The starting design is an 87-residue minibinder directed against a DNA-binding protein from Brevibacterium.

Target sequence: MSYFDLRFQLKQAVNDSEAMRFGEQGFFFDSSDSVPYVTVDVSGDNAADQALYEAHRKLQADGLDVERAVPNLVTASSMANRFGVSRQAAQRWSKAESFPLPIITDGTTLWYWPDVRSWVQSERGKTTFDECQYPTLDDYTLFNAALLGAGASAA

Starting design: MELVVSNEDAEEFGEELKEKIEELLEEAEEEDEDVDPEEVYEEVRDIFKREYREFKKENPEITKLDVEVIFSFKGKEFRLVKFLRRR

Here is the predicted structure of the unmutated complex.
């Protein structure tokens, strides 16, 4: 059985007491410089365009307020690490004509991880530890727009 | 770096996870000063999630397990925590 692995930025940090209450849900909490995140695994039986909404419903049921869903983005360095290759090898991959286009090129170049994973597996025969399912970038865009719409209606 | 594991049956897992993360952080410290802390954090998160998932697959009988990792890298602080409470 595979799962969607879905990360969200939270509006507020979760203290240890609250996080322990969520232990039956299996949420993974992390923070970067005090910015709080949670990761929710949702069954791969969900339709891809509904996976973020299902994860969000689980978070809402536990009182966790979501700021936004965060797509799984990678740099050349991080994709190299996920495949166990050198950064130079990953950079050579990224220059191939058929390699996925980056999402962001200003400053640091970022690609959408599932697109990179699929390309490397098909074009270079390399596998990675991450076998999770992911929605499309359009799914993320629509979900995050819906969050803003819901907030605007409440205001 | 701090790593805490709450279950005695998972102490070896905790020690192995700590070693893997420490090796990664040491290698990152040896690299050029241009290493992005967020990239290092992403690698740590990947290791944590992978090792935790593998451990749980091999030890489905464990119903209570807390794993927490706290570290600093180049002035930024990062925390990863997973609590398991099966009732």
């Amino acid at each position: 059985m595979s799962y969607f692995d879905l990360r969200f930025q939270l509006k507020q940090a979760v203290n240890d007491s609250e996080a322990m209450r969520f232990g039956e849900q299996g949420f993974f909490f992390d923070s970067s410089d005090s910015v709080p995140y949670v990761t929710v695994d949702v069954s791969g039986d969900n339709a891809a365009d509904q996976a973020l909404y299902e994860a969000h419903r689980k978070l809402q049921a536990d009182g966790l307020d979501v700021e936004r869903a965060v797509p799984n983005l990678v740099t050349a360095s991080s994709m190299a690490n996920r495949f166990g290759v050198s950064r130079q090898a990953a950079q050579r991959w990224s220059k191939a004509e058929s390699f996925p286009l980056p999402i962001i090129t200003d400053g640091t170049t970022l690609w959408y991880w599932p697109d990179v994973r699929s390309w490397v597996q098909s074009e270079r025969g390399k596998t990675t530890f991450d076998e999770c399912q992911y929605p499309t970038l359009d799914d993320y865009t629509l979900f995050n727009a819906a969050l803003l719409g819901a907030g605007a209606s409440a205001a | 770096m701090e790593l805490v594991v709450s279950n005695e049956d998972a102490e070896e897992f905790g020690e192995e996870l700590k070693e893997k993360i420490e090796e990664l952080l040491e290698e990152a410290e040896e690299e050029d000063e241009d290493v992005d802390p967020e990239e290092v954090y992403e690698e740590v998160r990947d290791i944590f999630k992978r090792e935790y998932r593998e451990f749980k697959k091999e030890n489905p009988e464990i119903t209570k397990l807390d794993v927490e990792v706290i570290f600093s890298f180049k002035g930024k602080e990062f925390r990863l925590v997973k609590f398991l409470r099966r009732r």

The binder's third strand pairs with the target's backbone at Phe29, Ser31 and Asp33, and its side chains reach the target helix bearing Asp16, Ala19 and Met20. The binder's second helix lies across the target's sheet around Phe28 and extends to target Thr75, Asn81 and Arg82. All structures and effects described here come from computation, not from experiment. Each mutant is built on, and compared with, the best design so far, called the working design.

## Mutant 1: R45A

Arg45, in the binder's second helix, rests against target Phe28 and Arg7, despite sharing the latter's charge. The predicted verdict on R45A is greatly reduced binding. The mutant cannot be placed on the target with confidence, so its contacts are unknown. The long side chain probably supplies packing that a methyl group cannot.

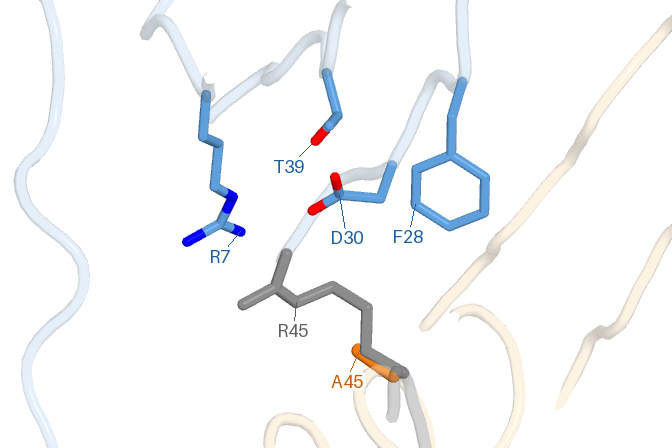
R45A beside target Arg7, Phe28, Asp30 and Thr39, with the old side chain in gray, the new one in orange and target residues in blue. These views use one predicted model apiece and draw its polar contacts as dashes; only those that persist from model to model count as bonds in the text.

## Mutant 2: R79V

Arg79, in the binder's third strand, forms a salt bridge with target Asp16 and a backbone hydrogen bond with Ser31. In terms of predicted binding, R79V is a step backward. Valine keeps the backbone bond but loses the salt bridge, suggesting that the charge matters.

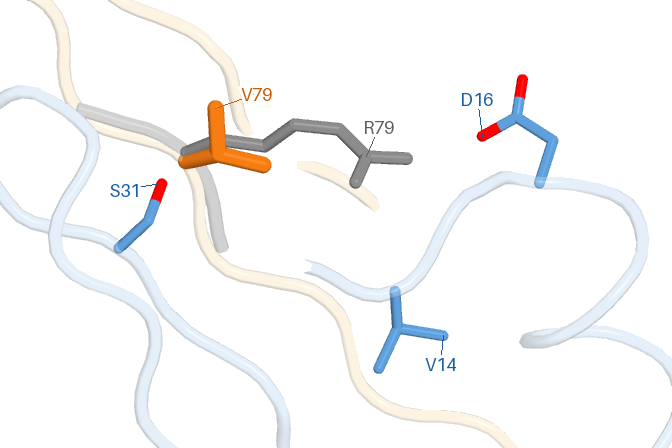
R79V with target Val14, Asp16 and Ser31.

## Mutant 3: E42S, R45Y, V81T, R87V

Binder Glu42 grazes target Arg82, Arg45 lies on target Arg7 and Phe28, Val81 pairs with and leans on target Phe29, and Arg87 touches target Glu24. Modelled binding after these mutations is far worse than that of the working design. Tyr45 finds target Phe28, Asp30 and Thr39, but Thr81 no longer packs against Phe29, and the binder's helix loses hydrogen bonds to target Thr75 and Asn81. No single mutation can be blamed.

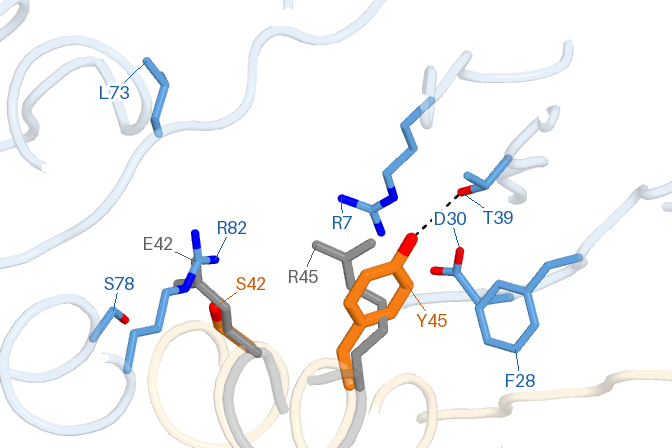
R45Y and E42S with target Arg7, Phe28, Asp30, Thr39, Ser78 and Arg82.

## Mutant 4: V81I, F83Q

In the binder's third strand, Val81 meets target Phe29, and Phe83 covers target Ala19 and Met20. Predicted affinity goes down. Ile81 packs against Ala19 instead of Phe29, Gln83 hydrogen-bonds to the target backbone around Met20, and the strand's far end loses its hold on target Glu24. Polar bonds may be a poor substitute for a ring on this nonpolar surface, although the two mutations are not separated.

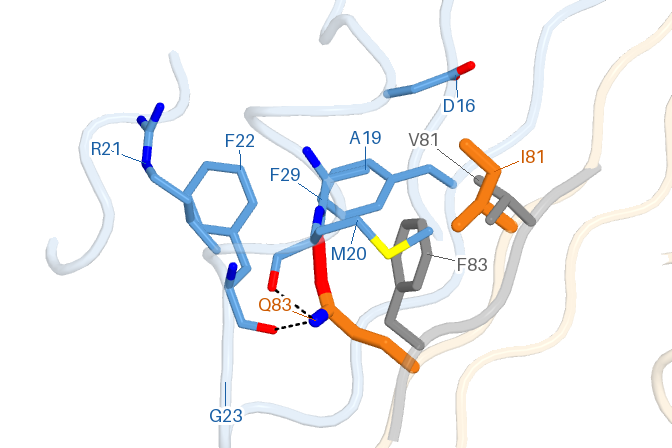
F83Q and V81I with target Ala19, Met20, Phe22 and Phe29.

## Mutant 5: V81F

Binder Val81 touches target Phe29 through both backbone and side chain. With V81F, the prediction is improved binding. Phenylalanine keeps those contacts and also reaches target Ala19, while binder Tyr41 gains a hydrogen bond to target Arg7. The ring probably fills the nonpolar space between the target's helix and strand more completely. This mutant becomes the working design.

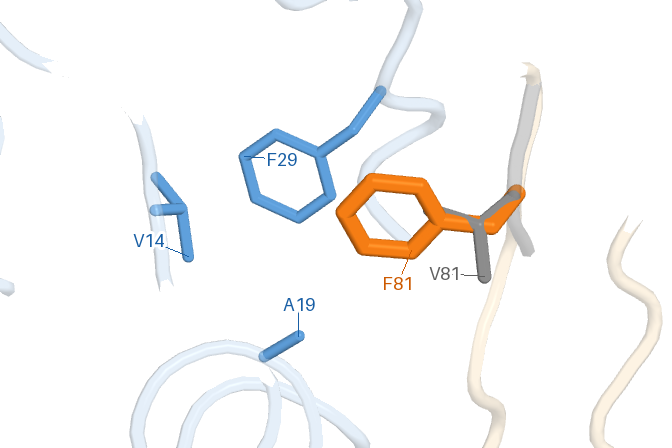
V81F with target Val14, Ala19 and Phe29.

## Mutant 6: E31L, E42S, K49L, E77N

Binder Glu31 sits in a loop without steady target contact. Glu42 now forms a salt bridge with target Arg7, Lys49 forms one with target Asp5 while lying on Phe28, and Glu77 bonds through its backbone to target Asp33. The computed verdict is improved binding. Both salt bridges disappear, Leu49 stays on Phe28, and Asn77 keeps the backbone bonds. Leucine may suit the aromatic surface, and asparagine removes a negative charge near Asp33, but neither effect is isolated. All four mutations are carried forward.

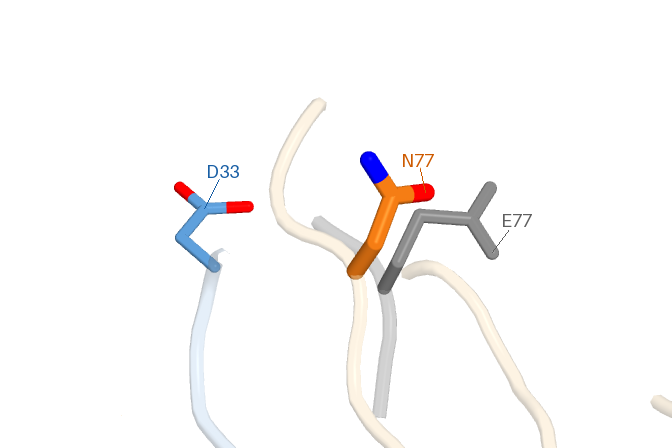
E77N with target Asp33.

## Mutant 7: K57R

Lys57, in the binder's second helix, has no lasting contact with the target. For predicted binding, K57R is neither a gain nor a loss. Arginine also stays clear of the target and preserves the charge, which probably explains the indifference. Lys57 is retained.

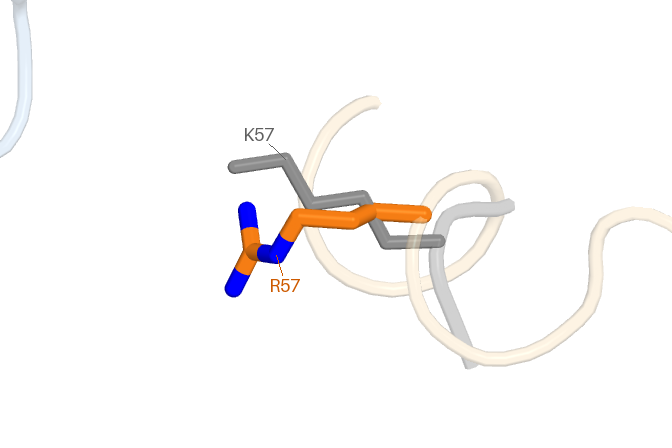
K57R, with no target residue near enough to be drawn.

## Mutant 8: R79I

Binder Arg79 still pairs with target Asp16 through its charge and with Ser31 through its backbone. Binding after R79I is predicted to be worse than that of the working design. Like valine, isoleucine preserves only the backbone bond. Branched nonpolar residues generally suit strands, but here that apparently does not compensate for the salt bridge.

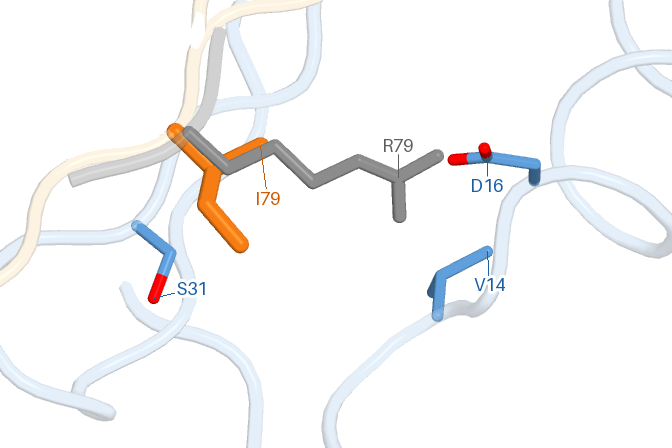
R79I with target Val14, Asp16 and Ser31.

## Mutant 9: F81E

Binder Phe81 lies against target Ala19 and Phe29. With F81E, computed affinity falls. Glutamate still touches Phe29 but leaves Ala19 and brings a negative charge close to target Asp16. Repulsion and poorer nonpolar packing are both likely costs.

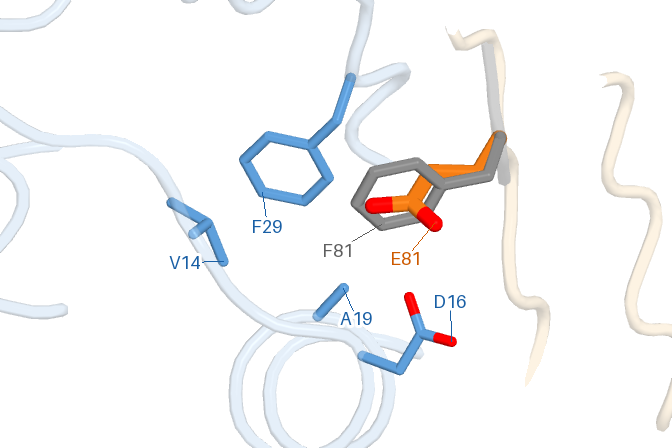
F81E with target Val14, Asp16, Ala19 and Phe29.

## Mutant 10: E39Y, D46G

In the binder's second helix, Glu39 touches target Thr75, and Asp46 forms a salt bridge with target Arg82. The prediction for this pair is weakened binding. Tyr39 extends to target Thr108 and Leu110, whereas Gly46 makes no steady contact and binder Glu43 takes over the bridge to Arg82. Glycine tends to destabilize helices and may outweigh the added packing, though either mutation could be responsible.

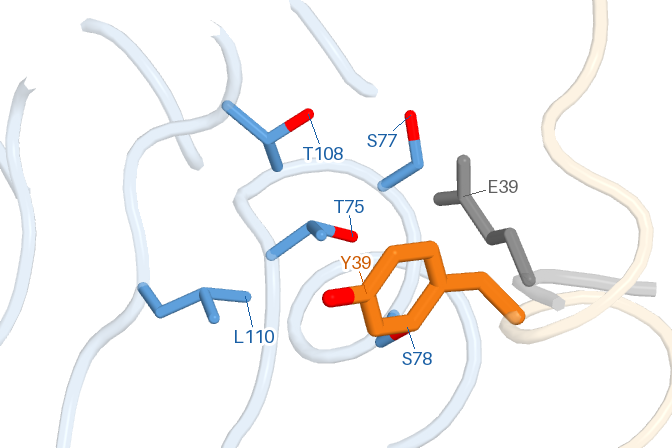
E39Y with target Thr75, Thr108 and Leu110.

## Mutant 11: I70V, R79K

Ile70, in the binder's second strand, makes no steady target contact, and Arg79 bridges to target Asp16. The modelled verdict is improved binding. Val70 remains off the interface, and Lys79 keeps the salt bridge and the backbone bond to target Ser31. Elsewhere, binder Glu43 hydrogen-bonds to target Asn81, Arg85 packs against target Met20, and Arg86 bonds to the backbone of target Glu24. A subtle reseating of the binder may explain the gain, which cannot be assigned to either mutation. Both enter the working design.

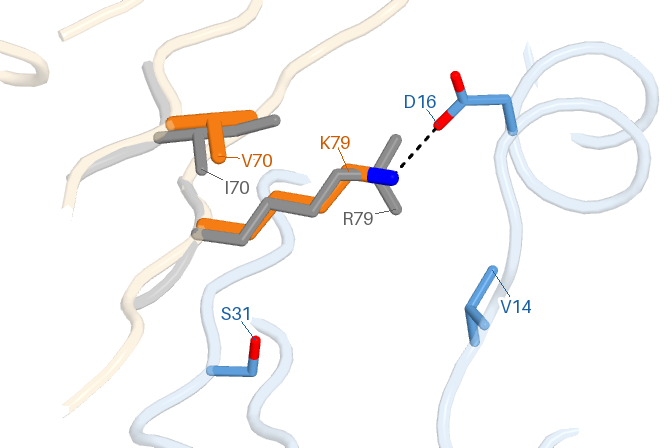
R79K and I70V with target Val14, Asp16 and Ser31.

## Mutant 12: K82Y

Lys82, in the binder's third strand, hydrogen-bonds to the backbone of target Gly26 and lies against Gly26 and Phe28. In predicted binding, K82Y is a large step backward. Tyrosine keeps these contacts and adds target Phe27, but binder Arg85 and Arg86 lose contacts with target Met20 and Glu24. The rigid ring may displace the strand's end, although the contacts hardly explain so large a decline.

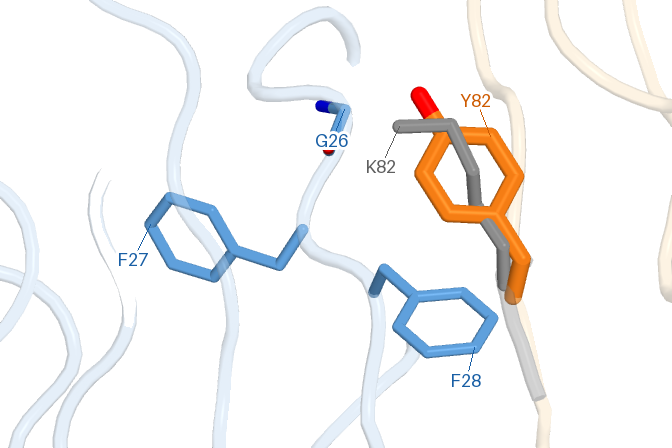
K82Y with target Gly26, Phe27 and Phe28.

## Mutant 13: K79R, F81V

These mutations restore the starting residues where binder Lys79 meets target Asp16 and Phe81 meets target Ala19 and Phe29. Computed binding is worse than that of the working design. Arg79 maintains the salt bridge, but Val81 retains only its backbone bond. The missing ring is the likelier cause, since V81F alone was predicted to help.

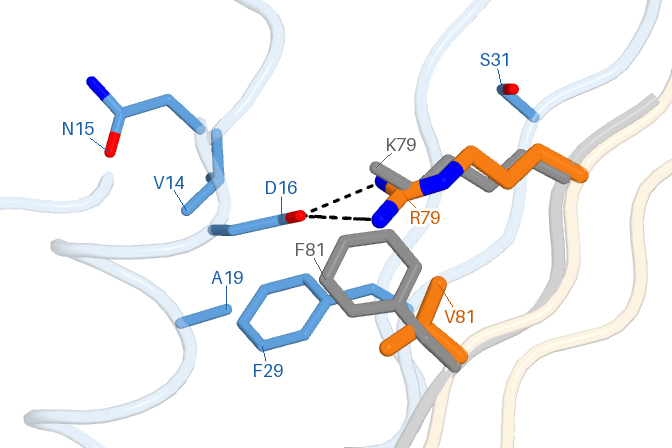
F81V and K79R with target Asp16, Ala19, Phe29 and Ser31.

## Mutant 14: F48Q, F78L, F83L, R85Q

Binder Phe48 rests on target Phe28, Phe78 on target Ser32, Phe83 on target Asp16, Ala19 and Met20, and Arg85 on target Met20 and Gly23. Predicted affinity drops sharply. Gln48 and Leu78 keep their partners, but Leu83 leaves the target helix and forms a backbone bond with target Phe27. Gln85 shifts toward target Gln25 and Gly26, and binder Lys82 loses Gly26. The strand's end appears to rearrange, though the individual contributions are unknown.

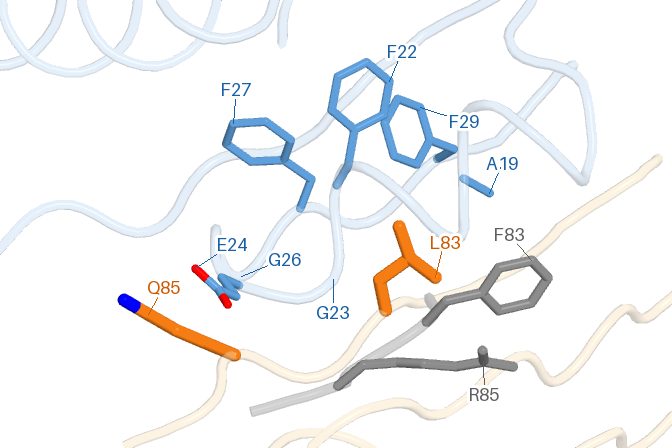
F83L and R85Q with target Ala19, Gly23, Glu24, Gly26 and Phe27.

## Mutant 15: D46W, F81I

Binder Asp46 pairs with target Arg82, and Phe81 packs against target Ala19 and Phe29. Binding is predicted to weaken with these mutations. Trp46 lies on target Arg82, Trp113 and Asp130, and binder Glu43 again inherits the salt bridge. Ile81 keeps only its backbone bond. The tryptophan's added surface may fail to offset the lost ring, but its own effect is unresolved.

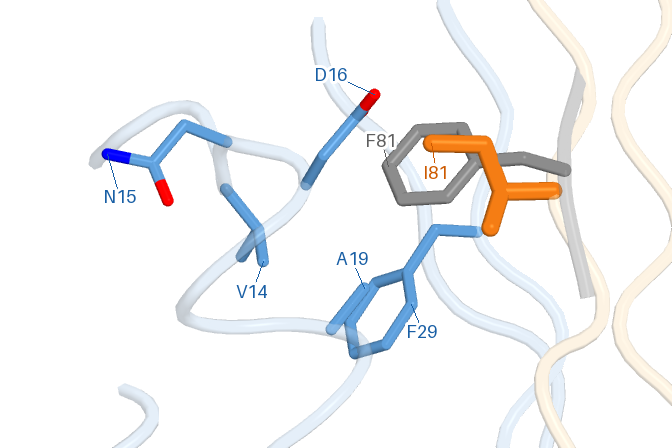
F81I with target Asp16, Ala19 and Phe29.

## Mutant 16: E33D, P37A, K79R, F81V

Binder Glu33, in a loop, and Pro37, in the second helix, have no steady target contacts. Lys79 engages target Asp16, and Phe81 target Ala19 and Phe29. The predicted verdict is greatly reduced binding. Arg79 keeps the bridge, Val81 touches Phe29 but not Ala19, and the binder's new Asp33 and Ala37 stay off the interface. The decline exceeds that of K79R and F81V alone. Contacts do not explain the difference, which may reflect the binder's own conformation.

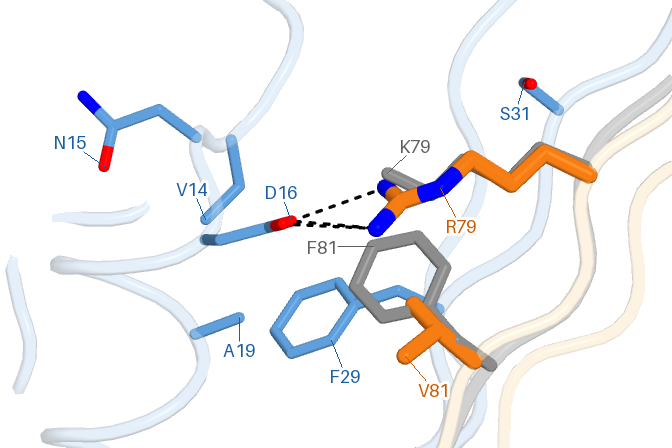
F81V and K79R with target Asp16, Ala19, Phe29 and Ser31.

## Mutant 17: E43Q, L49N, L84F, R85Q

Binder Glu43 hydrogen-bonds to target Asn81, Leu49 lies on target Phe28, Leu84 skims target Gly23 and Gly26, and Arg85 covers target Met20 and Gly23. For modelled binding, this combination is a major setback. Gln43 loses the hydrogen bond, Asn49 puts a polar group against Phe28, Phe84 makes little contact, and Gln85 retains only a backbone bond to Gly23. Binder Arg45 also loses target Phe28 and Thr39. Several losses probably add together.

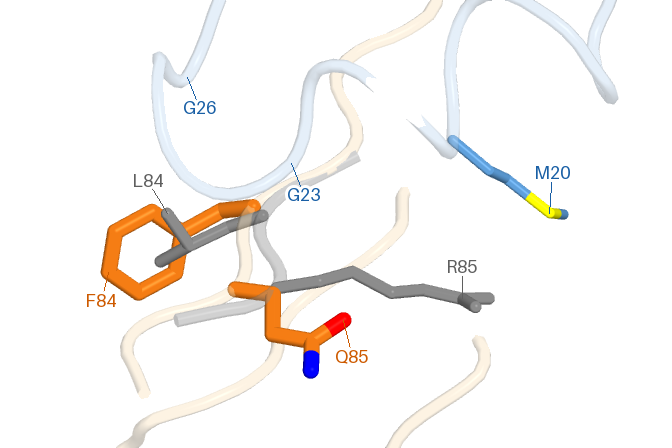
R85Q and L84F with target Met20, Gly23 and Gly26.

## Mutant 18: R50E, F81M

Binder Arg50 rests on target Phe129, and Phe81 on target Ala19 and Phe29. Expected binding is worse than that of the working design. Glu50 and Met81 keep these partners, and methionine also touches target Asp16, but binder Tyr41 loses target Arg7 and Ser31. A flexible chain may fill the site less well than a ring, although the charge reversal at position 50 could equally be responsible.

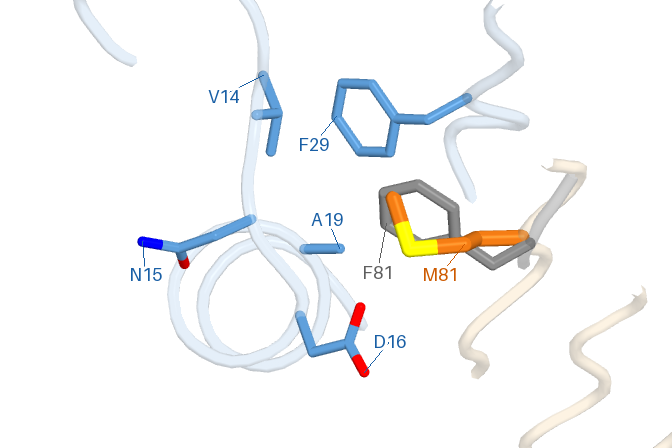
F81M with target Asp16, Ala19 and Phe29.

## What the predictions favor

The best design overall is mutant 11, which carries E31L, E42S, K49L, I70V, E77N, R79K and V81F. Its interface is modelled with confidence, and its predicted binding is far better than that of the starting design.

Final design: MELVVSNEDAEEFGEELKEKIEELLEEAEELDEDVDPEEVYSEVRDIFLREYREFKKENPEITKLDVEVVFSFKGKNFKLFKFLRRR

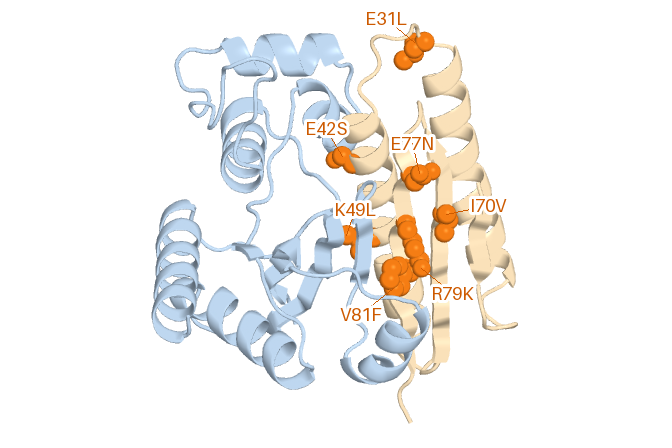
The final complex, with the target in pale blue, the binder in pale orange and side chains that differ from the start as orange spheres.

The predictions favor a binder strand that pairs with the target backbone from Phe29 to Asp33. On that strand, position 79 needs a positive charge for target Asp16, supplied here by lysine. Position 81 does best with phenylalanine against target Ala19 and Phe29, the only gain traced to a single mutation. Lysine is preferred to tyrosine at 82, beside target Gly26. Phe83 and Arg85 appear worth keeping against target Met20, though they were changed only in combinations.

On the binder's helix, the favored arrangement surrounds target Phe28 with Arg45, Phe48 and Leu49. Polar contacts flank this patch: binder Tyr41 with target Arg7 and Asp30, Glu43 with target Asn81, Asp46 with target Arg82, and Arg53 with target Asp5 and Asp41. Of these helix positions, only 45 was tested alone.

The predictions argue against truncating Arg45, putting a nonpolar residue at 79, placing an acid at 81 near target Asp16, and adding a ring at 82. Extra contacts at one position are no guarantee of better predicted binding, particularly when the strand's far end loses its grip on the target.